Engineer: The surface this binder covers is an exposed strand of a YolD-like family protein from Bacillus, along with a neighbouring helix and nearby loops.

The target sequence is MLPEHVARLNPIIDEQQAEEFEAAIAYAMSVNKPLIFSIYESGVVNQLKGFTQYINYEKKMLHIKELSDDIHFVLLDDIVGVSYD

The starting minibinder, 80 residues long, is SPNVNIIVKDKSGDIHYINVPVDEDEELDEYIDFSGDESIEMEPFPPGIDASSPEAIKLAEKAKEKVLKLYEKAVAKANQ

Modelled complex:
């Protein structure tokens, strides 16, 4: 494992947390409600509030549309928190 | 705002969950990555939502039409 890779790894979430996030995302999508996502990238956690418009489970990719209509492409592996507004 | 959720399964086994705006003025996310297979199967999500009322049936059919049009564009582009 490369030293830089280890130092820049996302916070570890376990399989149970990942399943809980996926269930929450699918549920919010089914009822057309926004979520607040905590996204870890390059050592920083940022929050993104938006509606999930698309999930590809094979590629682990989400498209999240903000209230401003900006669309963000987010990897499931980068999500470290999900909460309701 | 009426959005309908559609699950699409293509022949490669990819499963796509799509939140479809059914308003004619709203565009479906064109960045959806279909495999370009000649056939797909799609169903409203959650199961049975399209039978919950006459209005739900109409919205589900409109959402399916939008997804099909996007899929047909992907197939046509793949055949170029």
């Amino acid at each position: 494992m490369l030293p830089e890779h280890v130092a820049r790894l996302n916070p570890i979430i376990d399989e149970q947390q990942a399943e809980e996030f996926e269930a929450a995302i699918a549920y919010a999508m089914s009822v057309n409600k926004p979520l607040i996502f905590s996204i870890y990238e390059s050592g920083v956690v940022n929050q993104l509030k938006g509606f999930t418009q698309y999930i590809n489970y094979e590629k682990k990719m989400l498209h999240i549309k903000e209230l401003s209509d900006d669309i963000h492409f987010v990897l499931l592996d980068d999500i470290v928190g999900v909460s309701y507004d | 705002s009426p959005n309908v959720n559609i699950i699409v399964k293509d022949k490669s086994g990819d499963i796509h969950y799509i939140n479809v705006p059914v308003d004619e003025d709203e565009e479906l996310d064109e960045y959806i990555d279909f495999s370009g297979d000649e056939s797909i199967e799609m169903e409203p999500f959650p199961p049975g939502i399209d039978a919950s009322s006459p209005e739900a049936i109409k919205l589900a059919e409109k959402a399916k039409e939008k997804v099909l049009k996007l899929y047909e564009k992907a197939v046509a582009k793949a055949n170029q």

How do they meet?

Analyst: Every structure and outcome here is a computed prediction, with no assay behind it. The binder's second strand pairs with the target's backbone at Gln53 and Ile55. Its first strand reaches target Met29 and Asn32, while a binder loop lies against Tyr54, Lys59, His63 and Phe73.

Engineer: What do the binder substitutions N5L, I32M and D33E do together?

Analyst: The variant scores far below the start, with no reliable pose. Binder Asn5 had hydrogen-bonded to target Met29's backbone, which a leucine side chain cannot do. Loop residues Ile32 and Asp33 had met target Tyr54 and Lys59, so the blame cannot be assigned.

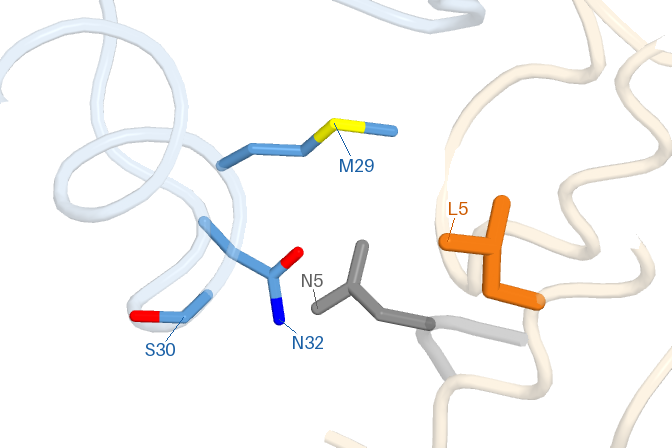
N5L, overlaid on the earlier pose near Met29, Ser30 and Asn32, with the old side chain gray, the new orange and target residues blue. Here and below, any dashes link polar atoms that lie close in one sampled model; the description keeps to bonds found in a majority of the models.

Engineer: And Y17V?

Analyst: It is a much poorer predicted binder and cannot be placed confidently. Tyr17, on the pairing strand, rests against target Met29, Ile55 and Tyr57. Valine is probably too short to span them.

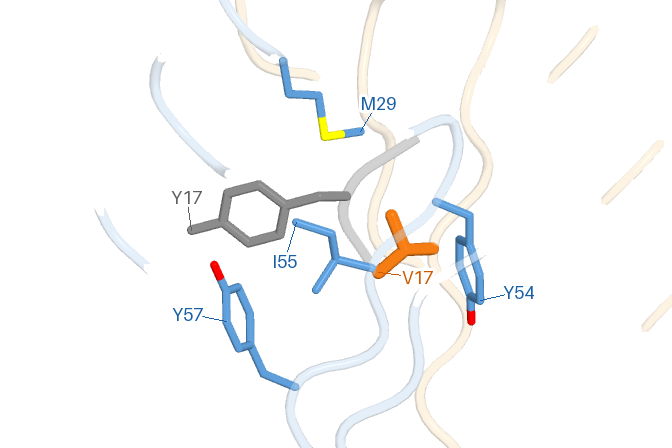
Y17V, overlaid on the earlier pose beside target Met29, Tyr54, Ile55 and Tyr57.

Engineer: What about I15L, on the same strand?

Analyst: That scores far below the start, again without a dependable pose. Ile15 only grazes target Ile55, Asn56 and Tyr57, so the contacts don't explain the drop.

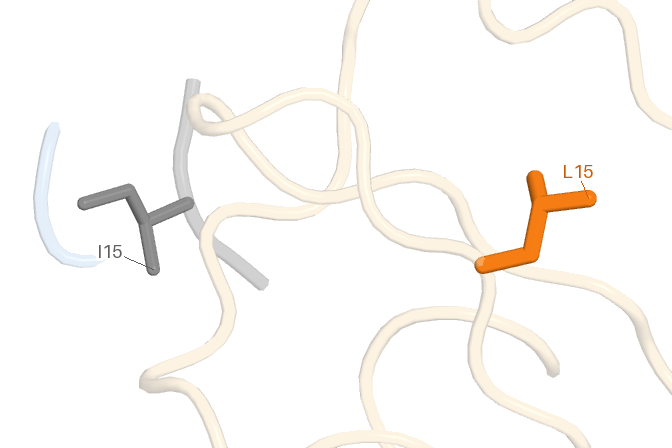
I15L, overlaid on the earlier pose, with no target residue near enough to draw.

Engineer: How does N19Q fare?

Analyst: It is a far poorer predicted binder, and its placement is uncertain. Binder Asn19 pairs with target Gln53 and hydrogen-bonds to Asn32. Glutamine's extra carbon may carry the amide out of position.

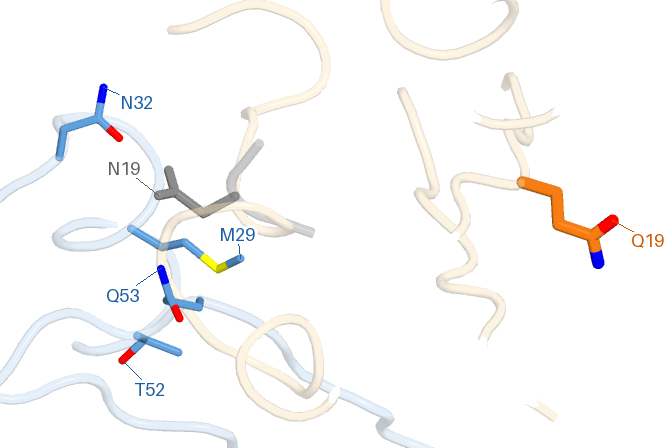
N19Q, overlaid on the earlier pose among target Met29, Asn32, Thr52 and Gln53.

Engineer: What happens with I15T?

Analyst: It scores above the start and becomes the incumbent. Where isoleucine hardly touched, Thr15 packs against target Tyr57, pairs with its backbone and hydrogen-bonds to Glu58. The longer strand pairing plausibly helps, although binder Asn3, Asn5 and Asn19 lose their original hydrogen bonds to target Asn32 and Met29.

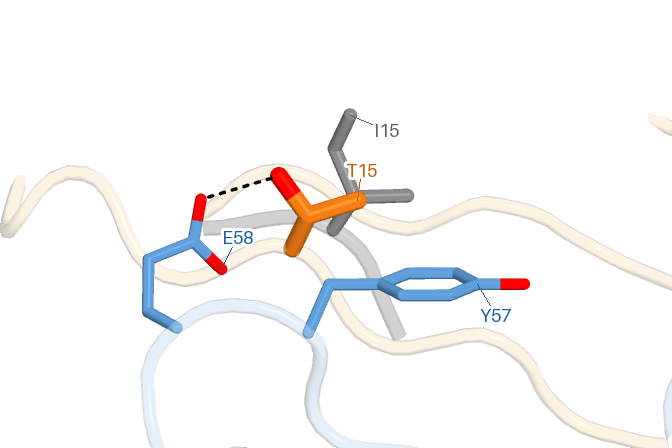
I15T beside target Tyr57 and Glu58.

Engineer: With Thr15 in place, what does H16Q do?

Analyst: It makes a poorer predicted binder. Glutamine keeps histidine's hydrogen bond and packing with target Tyr54, but the flanking binder residues Asp14 and Thr15 lose their bonds to Asn56 and Glu58. The cost may lie there.

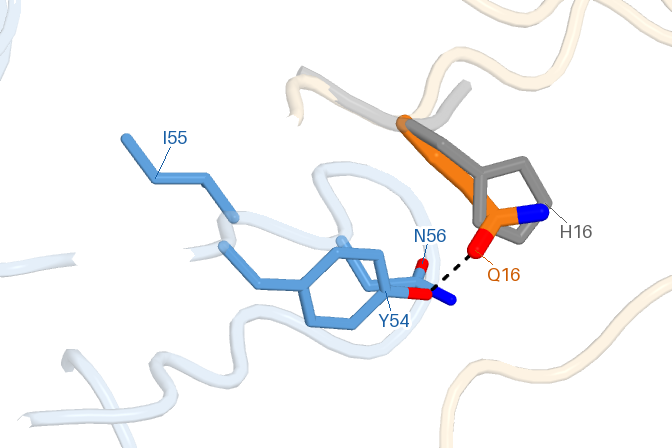
H16Q with target Tyr54, Ile55 and Asn56.

Engineer: And Y17H?

Analyst: This scores far below the incumbent, leaving no trustworthy pose. In this design Tyr17 covers target Ala26, Met29, Ile55 and Tyr57. A smaller, more polar ring may not hold that patch in this particular sequence.

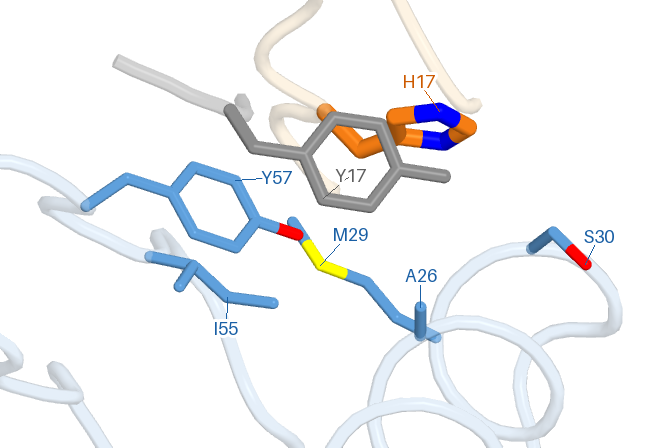
Y17H near target Ala26, Met29, Ser30, Ile55 and Tyr57.

Engineer: The next round combines I18M, Y31P and I32V.

Analyst: The result is a much poorer predicted binder with an unresolved pose. Binder Ile18 and Ile32 had packed against target Tyr54, and Tyr31 against Ile71 and Phe73. Proline removes a ring and constrains the loop, but any of the three could be responsible.

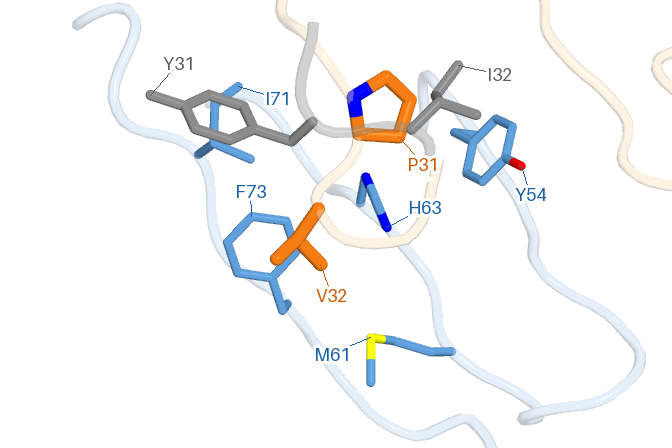
Y31P and I32V near target Tyr54, Met61, His63, Ile71 and Phe73.

Engineer: What about N3H, T15I and Y17H together?

Analyst: They score far above the incumbent, and all three carry forward. On the first strand, His3 packs against and hydrogen-bonds to target Asn32, which Asn3 scarcely reached, and Asn5 regains its bond to Met29. Ile15 gives up the Glu58 bonds but stays paired with Tyr57. His17 loses side-chain packing on Ile55, keeps the backbone pairing and adds a hydrogen bond to Tyr57. Since Y17H alone scored far lower, its effect evidently depends on its companions. None can take sole credit.

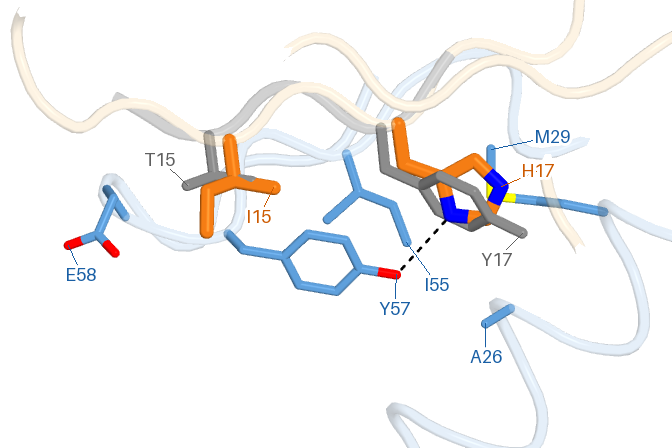
Y17H and T15I with target Ala26, Met29, Ile55, Tyr57 and Glu58.

Engineer: From there, what do H17Y, I18V and I57K give?

Analyst: A far poorer predicted binder. Tyr17 recovers packing on target Ile55 but lacks the hydrogen bond to Tyr57. Val18 still meets Tyr54 with a smaller side chain, and binder Tyr31 leaves Ile71. The binder's own position 57, in a helix, has no steady target contact either way. The effects cannot be separated.

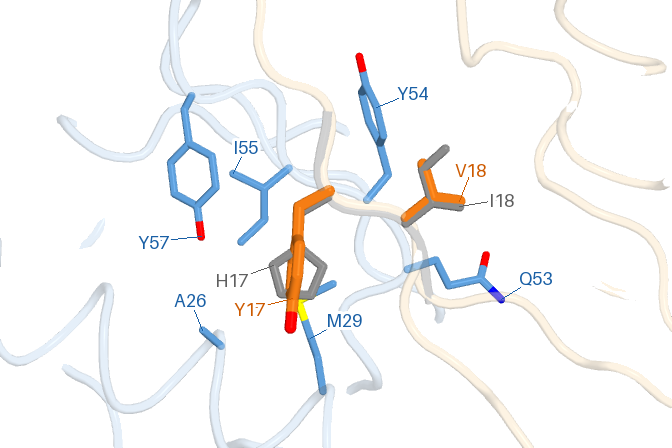
H17Y and I18V with target Ala26, Met29, Gln53, Tyr54, Ile55 and Tyr57.

Engineer: How does H16K compare?

Analyst: It scores about level with the incumbent and is not kept. Lysine still lies against target Tyr54 but drops the hydrogen bond, while binder Asp33 picks one up to that tyrosine, perhaps compensating. His17 also loses its contacts with Tyr57.

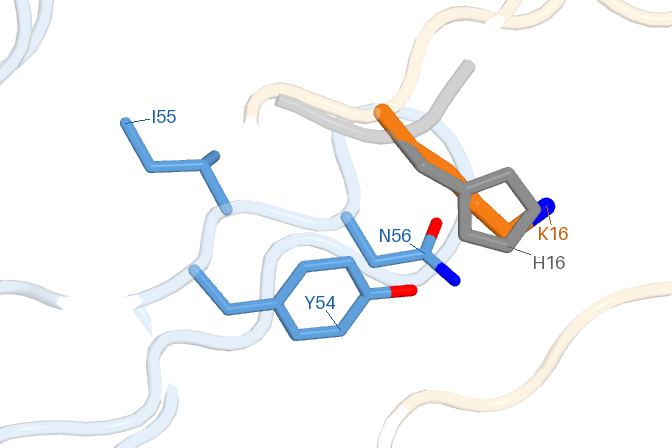
H16K with target Tyr54, Ile55 and Asn56.

Engineer: And I15M?

Analyst: It is a better predicted binder and takes over as incumbent. Met15 keeps the same backbone pairing and packing with target Tyr57. Its flexible chain may fit that ring more comfortably, though the contacts show no gain. His17's hydrogen bond to Tyr57 actually disappears, so that bond seems dispensable.

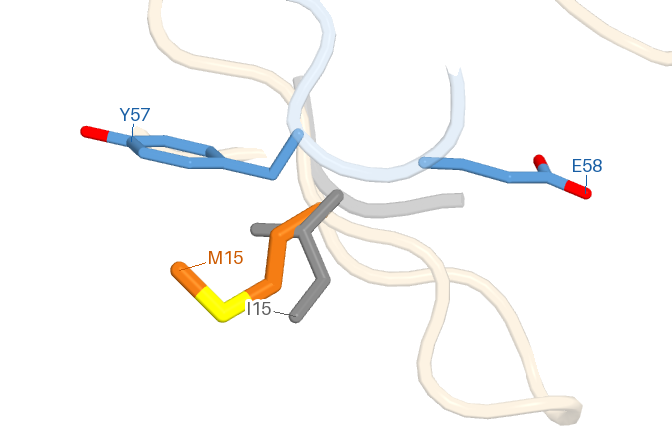
I15M beside target Tyr57 and Glu58.

Engineer: What comes of M15I, H16Q and Y31Q?

Analyst: The trio scores far below the incumbent. Each position keeps its target partner, respectively Tyr57, Tyr54 and Phe73, while binder Glu43 replaces Phe45 against Ser30. Two of the changes were unfavorable in earlier comparisons, so costs may be accumulating.

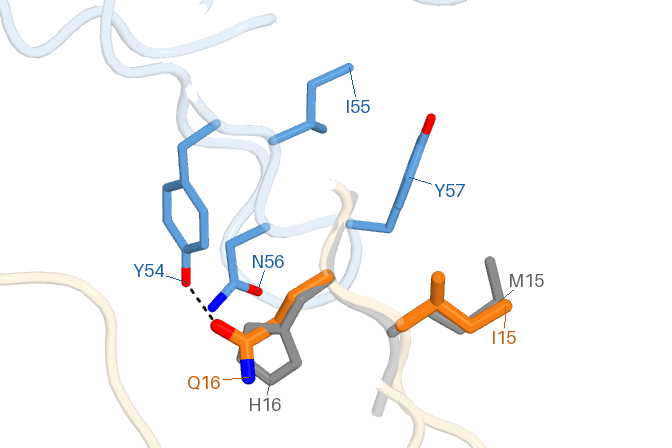
M15I and H16Q with target Tyr54, Ile55, Asn56 and Tyr57.

Engineer: What about Y31Q alone?

Analyst: That is a poorer predicted binder. Glutamine still touches target Phe73, but probably suits it less than an aromatic ring does. Binder Asn19 also loses its bond to Asn32, and Asp29 its packing on His63.

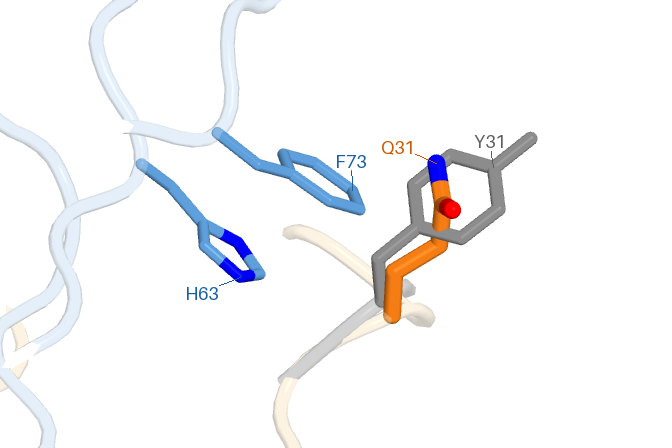
Y31Q beside target His63 and Phe73.

Engineer: And M15I, I18L and Y31Q together?

Analyst: They score below the incumbent. Contacts with target Tyr57, Tyr54 and Phe73 all persist. The other two substitutions could account for the decline, so leucine's own effect at position 18 stays unknown.

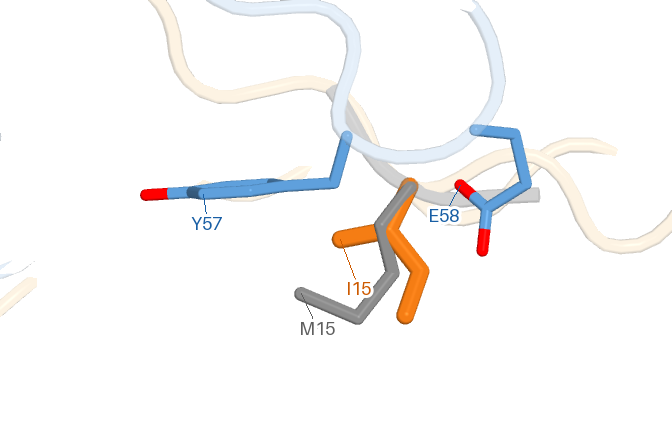
M15I beside target Tyr57 and Glu58.

Engineer: What do H3D, D14G and D29P do?

Analyst: They give a far poorer predicted binder with no convincing pose. Binder His3 had bonded to target Asn32, and Asp29 to His63. Removing Asp14 should relieve repulsion from target Glu58, but glycine also sacrifices packing there and may loosen the strand. No single cause is isolated.

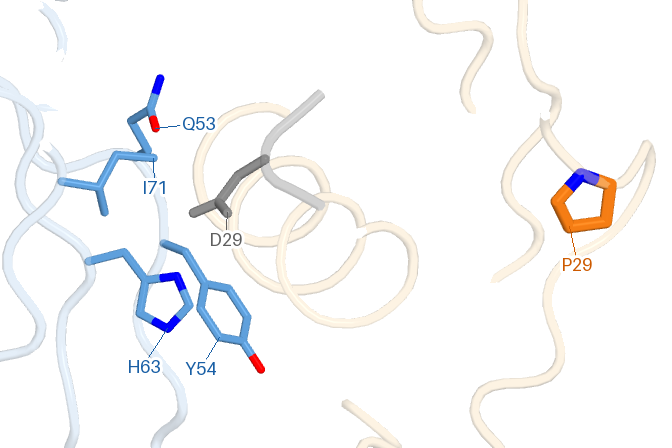
D29P, overlaid on the earlier pose near target Gln53, Tyr54, His63 and Ile71.

Engineer: How about M15T?

Analyst: It scores roughly even with the incumbent, so methionine stays. Threonine keeps the pairing with target Tyr57 and restores the Glu58 hydrogen bonds, while binder Asp33 loses its salt bridge to Lys59. Those changes may offset each other.

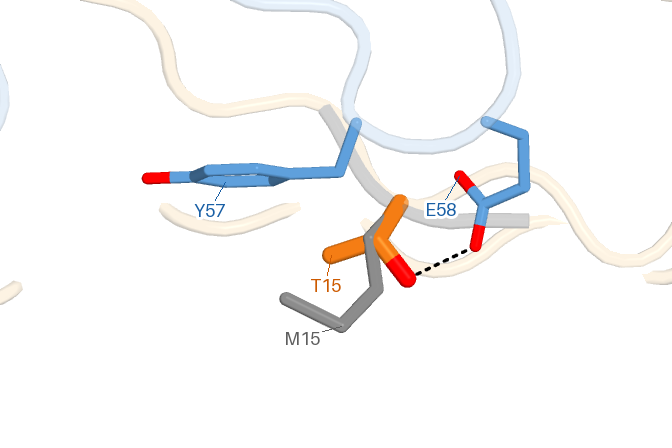
M15T beside target Tyr57 and Glu58.

Engineer: Which design comes out best overall?

Analyst: The one from the I15M round, which differs from the start by N3H, I15M and Y17H. It scores far above the start, and its interface is predicted with confidence.

Its sequence is SPHVNIIVKDKSGDMHHINVPVDEDEELDEYIDFSGDESIEMEPFPPGIDASSPEAIKLAEKAKEKVLKLYEKAVAKANQ

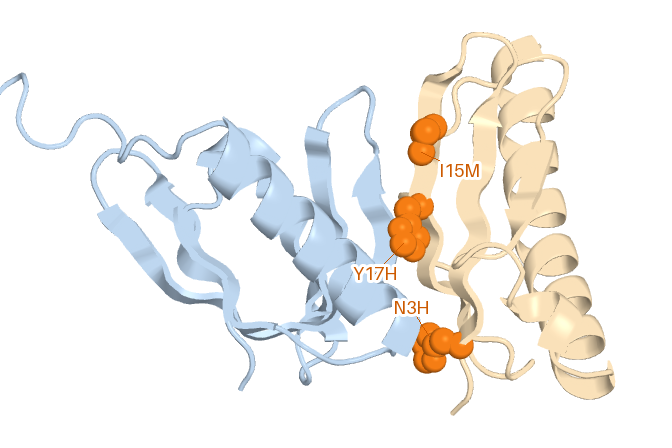
The final complex, with the target pale blue, the binder pale orange and side chains changed from the start as orange spheres.

Engineer: So what does this target want from a binder?

Analyst: The predictions favor a strand paired with target Gln53, Ile55 and Tyr57 through binder positions 19, 17 and 15. Methionine and threonine do about equally well at 15. Position 17 seems to need a ring over the target's helix, with histidine favored only in the company of His3 and a changed position 15. Position 16 takes histidine or lysine against Tyr54, which binder Ile18 and Ile32 also cover, and an aromatic residue at 31 suits Phe73.

Around that core, the best design uses polar His3, Asn5 and Asn19 to reach target Asn32 and Met29, and acidic Asp29 and Asp33 to meet His63 and Lys59. The predictions argue against leucine at 15, valine at 17 and glutamine at 16, 19 or 31, each in the sequence where it is tried. Loop prolines are suspect too, though they appear only in combinations.